# Shaping a minibinder for a DprA winged helix domain

The target is the DprA winged helix domain-containing protein from Breoghania sp. L-A4.

Target sequence: MRPRILTDQRAPRRALERNATSVLAGLADLYAAHPGGITAAVLIAAHGLHLRSASIVLIELVVSRQVAFHATPQGYVTAVWPLDALPPMGADERTLLRLVATEVRAGPVSIDRLATVSAVSRSVTAVLASRLAVKGVLSLVETRSGRTVQITERYRDAR

Starting minibinder: MKKKSKEEEEKELEKGYKLAKEIYNELVDSGKKPDLEEAKELIEKRAKENGLSDDAVFFMFFMLIVEMLQQGYMSYEKAEEFRDEIIDLFE

The two are predicted to dock like this:
Amino acid sequence: MRPRILTDQRAPRRALERNATSVLAGLADLYAAHPGGITAAVLIAAHGLHLRSASIVLIELVVSRQVAFHATPQGYVTAVWPLDALPPMGADERTLLRLVATEVRAGPVSIDRLATVSAVSRSVTAVLASRLAVKGVLSLVETRSGRTVQITERYRDAR
Amino acid sequence: MKKKSKEEEEKELEKGYKLAKEIYNELVDSGKKPDLEEAKELIEKRAKENGLSDDAVFFMFFMLIVEMLQQGYMSYEKAEEFRDEIIDLFE
């Protein structure tokens, strides 16, 4: 049991809910204007949000899986888009996805198995799988025998 | 009422991301499970040491969660726990 305590501060939670709803409702239009993705700076400008509010909204939307995202090492989130949009994938990610689609016919497949079959290092395979997971394409599940992957229902239904 | 130029804000976001990445690497190198209190202490310390605003702390938390999810260090279920605690701790 977990009390939802914003002690005597109900206005911050309502503001978060309003801002998250507003961002989500306007996301398709914003994505159309920024087909490579939507950054925190773009969200700030589009919705008149301060940095704190934008950051909290992004945490909420990403963690609740209402948006997919692609972060790069050059700075900050470079792409946030609706989950039903086809996410941009690099060639290595597409190659891994094809392998996963083949291998999961017998059930979820381990990172170790994928690395072995592709002759790609376990660490590179794990990074590629994780990037696809944050894009909403794969789900990663920790099991007793290691981390396994499956193609998400959402991605499978979209194509 | 203090306002930052667009260029100052973008520089702050870039620095915040770099620091969050460094903190991610430190947490991974420690071999410990993700611990929000430890992450909070590191983020607040690094932000202060580098002259970043209090608001940048929230951006650093966002980027740390993204990095952990992207690299597979954290499950979505654990990230939900972090989100709930971040919301409770800060607002």
């Amino acid at each position: 049991m977990r009390p939802r305590i914003l002690t005597d501060q109900r206005a911050p939670r309502r503001a978060l809910e309003r801002n998250a709803t507003s961002v989500l409702a306007g996301l398709a239009d914003l994505y159309a204007a920024h087909p490579g993705g939507i950054t925190a700076a773009v969200l700030i400008a589009a919705h008149g949000l301060h940095l704190r509010s934008a950051s909290i909204v992004l945490i909420e939307l990403v963690v609740s899986r209402q948006v997919a995202f692609h972060a790069t090492p050059q700075g900050y989130v470079t792409a946030v888009w609706p989950l039903d949009a086809l996410p941009p994938m690099g060639a290595d990610e597409r190659t891994l996805l094809r392998l996963v689609a083949t291998e999961v016919r017998a059930g979820p497949v381990s990172i170790d198995r994928l690395a072995t079959v592709s002759a790609v290092s376990r660490s590179v395979t794990a990074v590629l799988a994780s990037r696809l997971a944050v894009k909403g394409v794969l789900s990663l599940v920790e099991t007793r025998s290691g981390r396994t992957v499956q193609i998400t229902e959402r991605y499978r239904d979209a194509r | 009422m203090k306002k930052k130029s667009k260029e100052e804000e973008e520089k702050e976001l870039e620095k915040g991301y770099k620091l969050a990445k460094e903190i991610y690497n430190e947490l991974v190198d420690s071999g410990k499970k993700p611990d929000l209190e430890e992450a909070k202490e590191l983020i607040e310390k690094r932000a202060k040491e580098n002259g970043l605003s209090d608001d940048a702390v929230f951006f650093m938390f966002f980027m740390l969660i993204v990095e952990m999810l992207q690299q597979g260090y954290m499950s979505y279920e654990k990230a939900e726990e972090f989100r709930d605690e971040i919301i409770d701790l800060f607002e």

Every structure and effect reported here comes from computer prediction, and none has been measured.

## The binder's edges and C-terminal helix

The first trial makes Q71D and E91M in the binder. Q71 has no steady partner, while E91 rests against target P12. Computed binding goes down sharply. D71 only grazes target L140 and V141, M91 finds no lasting contact, and binder F59 loses its backbone hydrogen bond to target S55. The pair seems to give up contacts without replacing them.

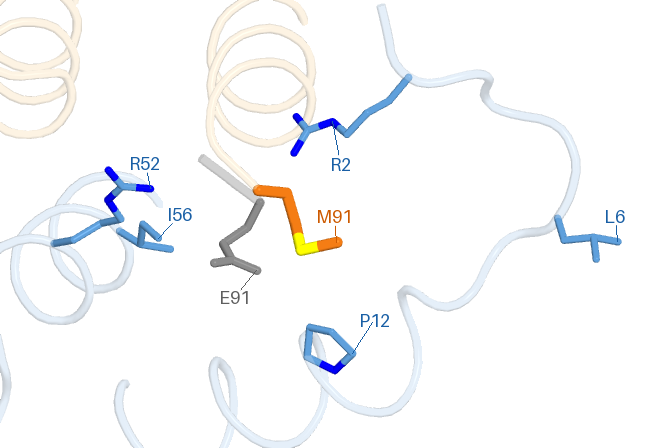
E91M near target P12, R52 and I56, with the old side chain in gray, the new one in orange and target residues in blue. The close-ups each come from a single predicted structure, whose polar contacts are dashed; the text counts only contacts that most of the models share.

Again from the starting design, trial 2 tries E14Q and Q71A. E14 brushes target Y76, and Q71 is unengaged. The variant is predicted to bind more weakly. Q14 loses touch, A71 just reaches target Q150, and the binder moves, taking its I87 off target L16. Losing that hydrophobic contact may matter, though it is unclear what prompts the move.

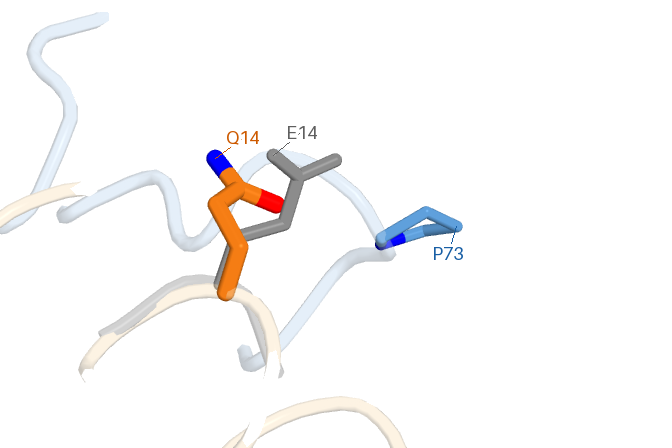
E14Q near target P73, with the old binder overlaid on the new pose.

Trial 3 combines Y17E and R83K. Y17 lies against target T72, P73 and G75 and hydrogen bonds to the T72 backbone. R83 touches target I59 and V63 and forms a salt bridge with E60. Computed binding goes up, and this design becomes the parent. K83 keeps the same partners, while E17 lightly touches target Y76, V77 and T78. Binder F59, V66 and I87 gain contacts with target A40, T78 and R13, respectively. Removing the tyrosine may let the helices settle closer, but neither mutation is tested alone.

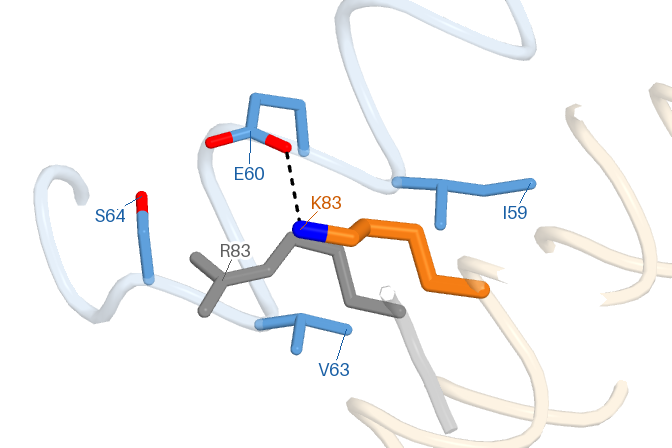
R83K beside target I59, E60, V63 and S64.

## The central helix and its neighbors

Trial 4 introduces K21A and F62I. K21 lies along target Y76 and hydrogen bonds to the G75 backbone, while F62 nestles among target L58, I59 and T78. The pair is predicted to be very harmful. A21 reaches nothing, I62 touches only target S55 and I59, and the binder shifts, pulling its V66 off target T78. A short, branched side chain probably cannot span the space the ring fills, although the lost lysine contacts could contribute.

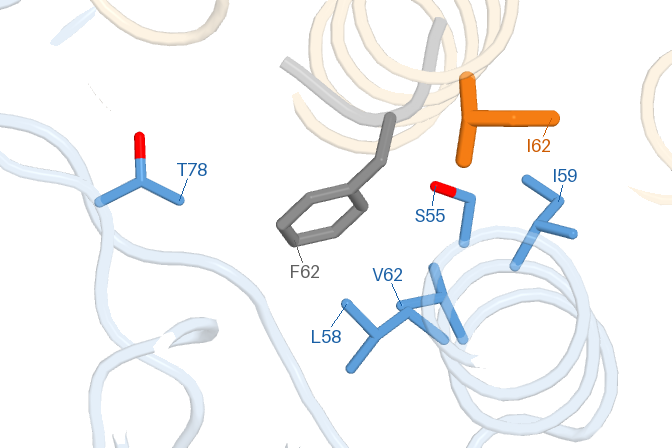
F62I among target S55, L58, I59, V62 and T78.

In trial 5, the mutations are A79G and E91M. A79 sits against target V63, and E91 skims target Q9. Computed binding falls steeply. M91 now meets target P12, but G79 hardly reaches V63, and binder Q70 loses target R131 and V134. Glycine removes a methyl group and tends to loosen helices, making it a plausible culprit.

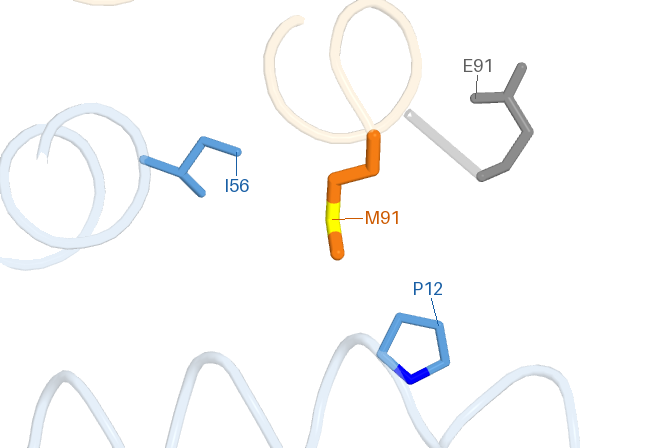
E91M near target P12 and I56, with the old binder overlaid on the new pose.

Trial 6 puts aromatic rings near the C-terminus with I87W and E91Y. In the parent, I87 contacts target R13 and L16, and E91 grazes target Q9. This design is predicted to bind more weakly. Both rings reach target P12, and W87 keeps the old partners. However, the binder repositions: its F59 gains contacts, while its L13, D55 and F58 lose target A41, L51 and R52, respectively. Bulk at this end may lever other parts out of place.

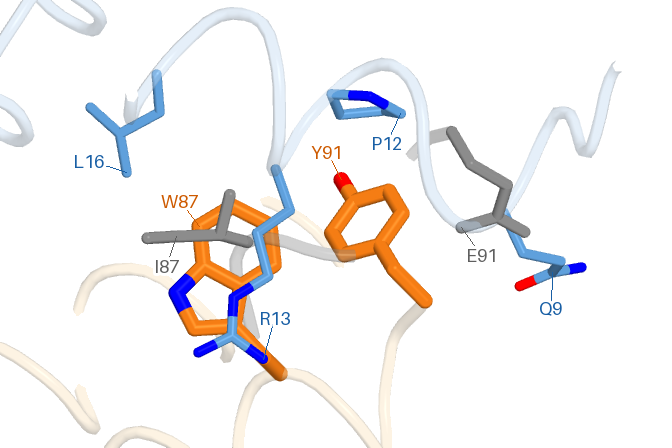
I87W and E91Y by target Q9, P12, R13 and L16, with the old binder overlaid on the new pose.

Trial 7 pairs F59Y with Q71D. F59 touches target A40 and L51 and makes a backbone hydrogen bond to S55, while Q71 brushes target V127 and S130. The combination is predicted to be helpful and becomes the new parent. Y59 lies against A40, L51 and S55. D71 contacts V127 and forms a salt bridge with target R131, and the backbones of binder L69, Q70 and G72 hydrogen bond to S130. This polar network likely anchors the end of the helix. Q71D made no such bridge in trial 1, so its value appears to depend on its surroundings.

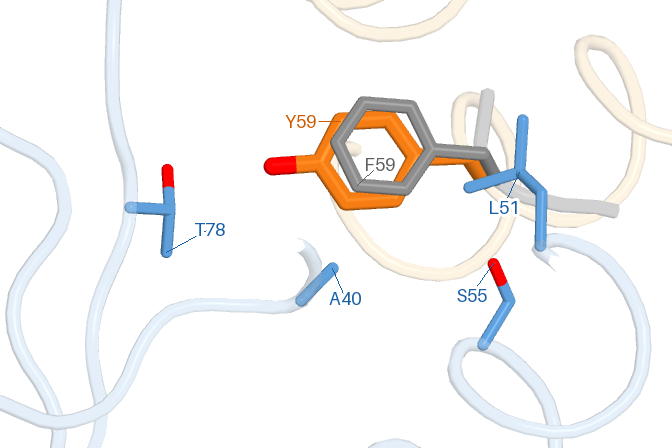
F59Y beside target A40, L51, S55 and T78.

## The first helix and the polar rim

Trial 8 makes L13F and E17F. L13 fits against target A40, A41 and L51. E17 now touches target Y76 and V77 and hydrogen bonds to T78. Computed binding drops a long way. F13 merely grazes target R52, F17 keeps only Y76, and the displaced binder loses the hold its E9 had on target H50 and L51. The rings may be too large here, and phenylalanine's side chain cannot replace glutamate's hydrogen bonds.

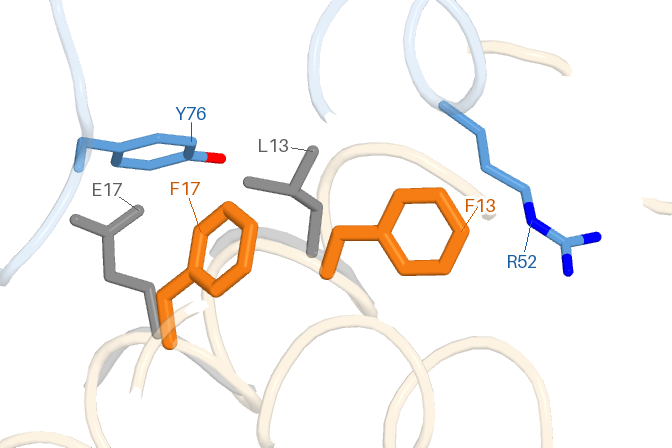
L13F and E17F near target R52 and Y76, with the old binder overlaid on the new pose.

Next come E9D and D84Q, in trial 9. E9 touches target H50 and L51 and hydrogen bonds to the L51 backbone, while D84 forms a salt bridge with target R13. Computed binding is essentially unchanged, and the parent stays. D9 loses H50 but keeps the hydrogen bond, and Q84 hydrogen bonds to R13. Preserving a polar link at each site seems to be enough.

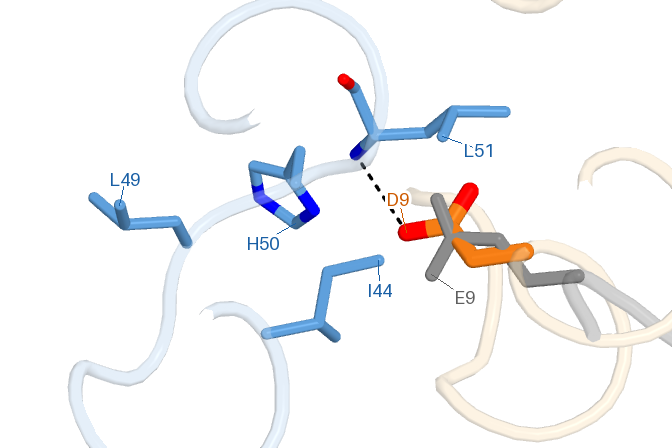
E9D near target I44, L49, H50 and L51.

Trial 10 tests I87V and E91K. I87 lies against target R13 and I56, and E91 just reaches R13. The pair is predicted to be harmless, with no gain to carry forward. V87 retains R13, and K91 brushes target P12. This edge apparently tolerates a slightly smaller hydrophobic residue and a reversed terminal charge.

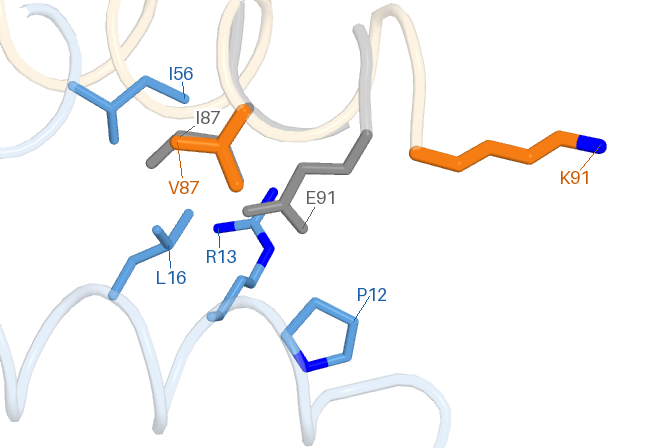
I87V and E91K near target P12, R13, L16 and I56.

Trial 11 changes charges with K18E and D71Q. K18 rests on target Y76, and D71 touches target V127 and pairs with R131. The result is predicted to bind far more weakly. E18 has no steady partner, and Q71 makes backbone hydrogen bonds with target S130 and R147 but no salt bridge. The binder shifts, and its E9 and L13 lose contacts. This fits an anchoring role for D71, though K18E may share the blame.

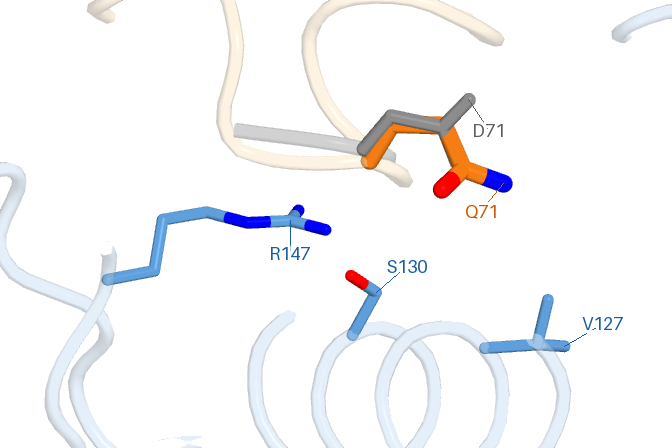
D71Q near target V127, S130 and R147, with the old binder overlaid on the new pose.

## Along the target's central helix and adjoining strands

Trial 12 brings together F58V and E91M. F58 covers target R52, S55 and I56, while E91 grazes target R13. Computed binding rises, making this the parent. V58 keeps R52 and I56, M91 settles against target P12 and I56, and binder Y73 gains target V127. The smaller valine may leave room for methionine beside I56. That would explain why E91M, present in two much weaker variants, reaches I56 only in this pairing.

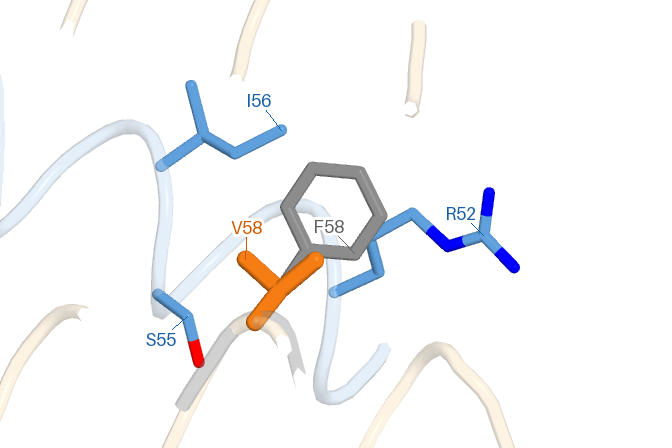
F58V against target R52, S55 and I56.

In trial 13, E38D accompanies E80K. E38 makes no steady target contact, and E80 leans on target V63. Computed binding goes down. D38 remains unengaged and K80 still touches V63. Elsewhere, binder V58 loses target R52 and I56 and binder K21 loses its hydrogen bond to target T72, although binder F62 and I87 gain contacts. Nothing at the mutated sites clearly explains this.

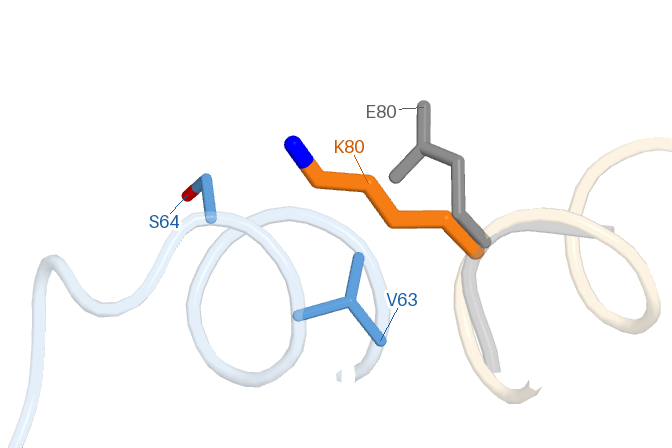
E80K beside target V63 and S64.

Trial 14 makes Y76D and I87P. Binder Y76 lies across target V63 and R65, and I87 touches target R13 and L16. The pair is predicted to be harmful. D76 gains a salt bridge to R65 but leaves V63, P87 hardly reaches R13, and binder E80 and K83 lose target V63 and I59, respectively. An exposed charge pair probably cannot repay the lost packing, and proline may distort this helix.

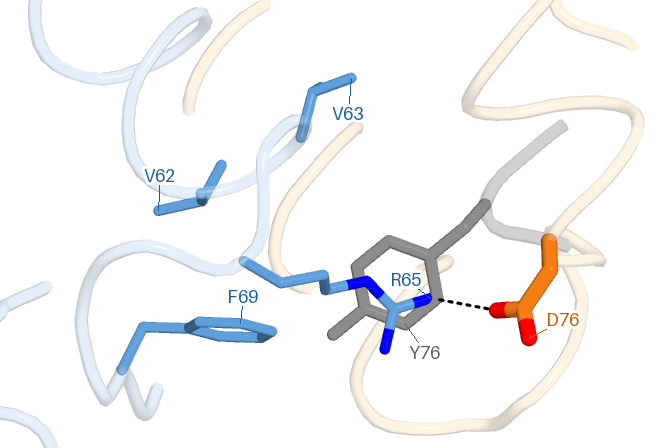
Y76D near target V62, V63, R65 and F69.

Trial 15 installs leucines with F62L and M63L. F62 sits among target L58, I59 and T78, which M63 also brushes. The variant is predicted to bind more weakly. L62 keeps L58 and I59 and adds target S55, but gives up T78, which L63 now contacts. Both replacements of F62 lose its reach to T78, suggesting that the ring suits this space better than an aliphatic chain.

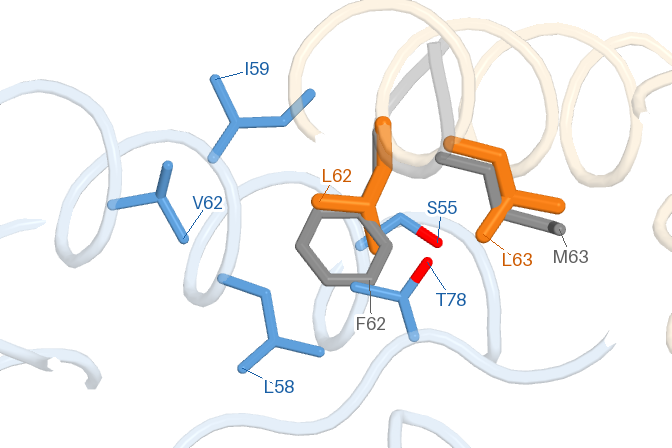
F62L and M63L by target S55, L58, I59, V62 and T78.

Trial 16 combines K21A and M63P. K21 hydrogen bonds to the backbone of target T72, and M63 lightly touches target T78. Computed binding holds about level, so the parent stays. A21 meets target Y76 and P63 meets T78, perhaps offsetting the lost bond. Tolerance of K21A here points toward F62I as the larger problem in trial 4, although the parents differ.

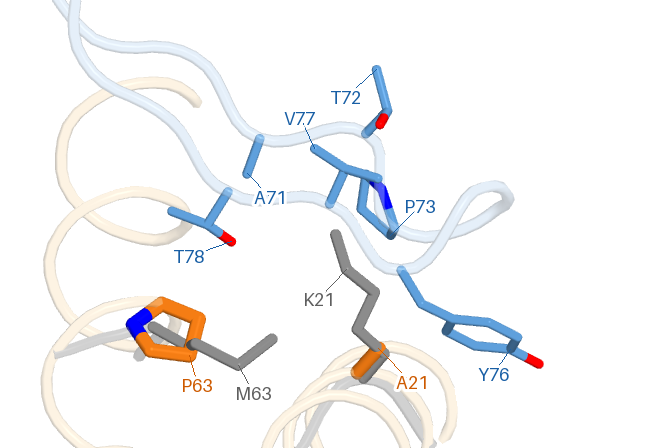
K21A and M63P near target A71, T72, P73, Y76, V77 and T78.

## The whole interface

The best design comes from trial 12. It carries Y17E, F58V, F59Y, Q71D, R83K and E91M, and is predicted to bind far more tightly than the start, with a confidently modelled interface.

Final sequence: MKKKSKEEEEKELEKGEKLAKEIYNELVDSGKKPDLEEAKELIEKRAKENGLSDDAVVYMFFMLIVEMLQDGYMSYEKAEEFKDEIIDLFM

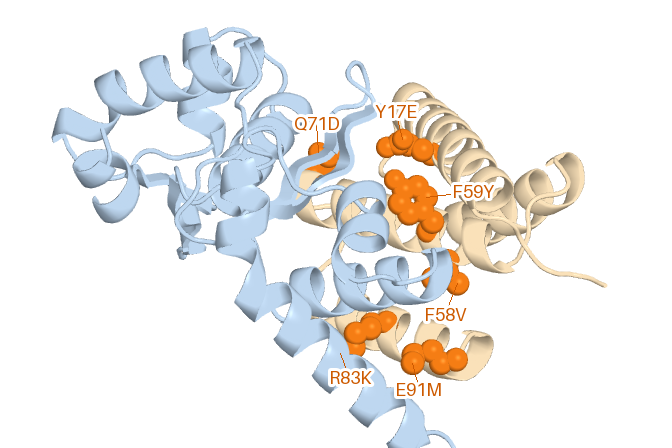
The final complex, with the target in pale blue, the binder in pale orange and side chains that differ from the start as orange spheres.

The predictions favor hydrophobic coverage of the target's central helix. On the binder, that means phenylalanine at 62 against target L58, I59 and T78, an aromatic at 59 and leucine at 13 against target L51, and Y76 and A79 over target V63. Valine at 58 paired with methionine at 91 suits target I56, while isoleucine or valine at 87 fits beside target R13.

Around this core, they favor aspartate at binder 71 facing target R131, a positive residue at 83 facing target E60, and hydrogen bond acceptors at 9 and 84 for the target's L51 backbone and R13. Binder D55 also pairs with target R52, though it is never varied.

With the caveat that every mutation comes in a pair, the predictions argue against phenylalanines at binder 13 and 17, large rings at 87 and 91, aliphatic replacements at 62, glycine at 79, lysine at 80, and aspartate at 76 combined with proline at 87.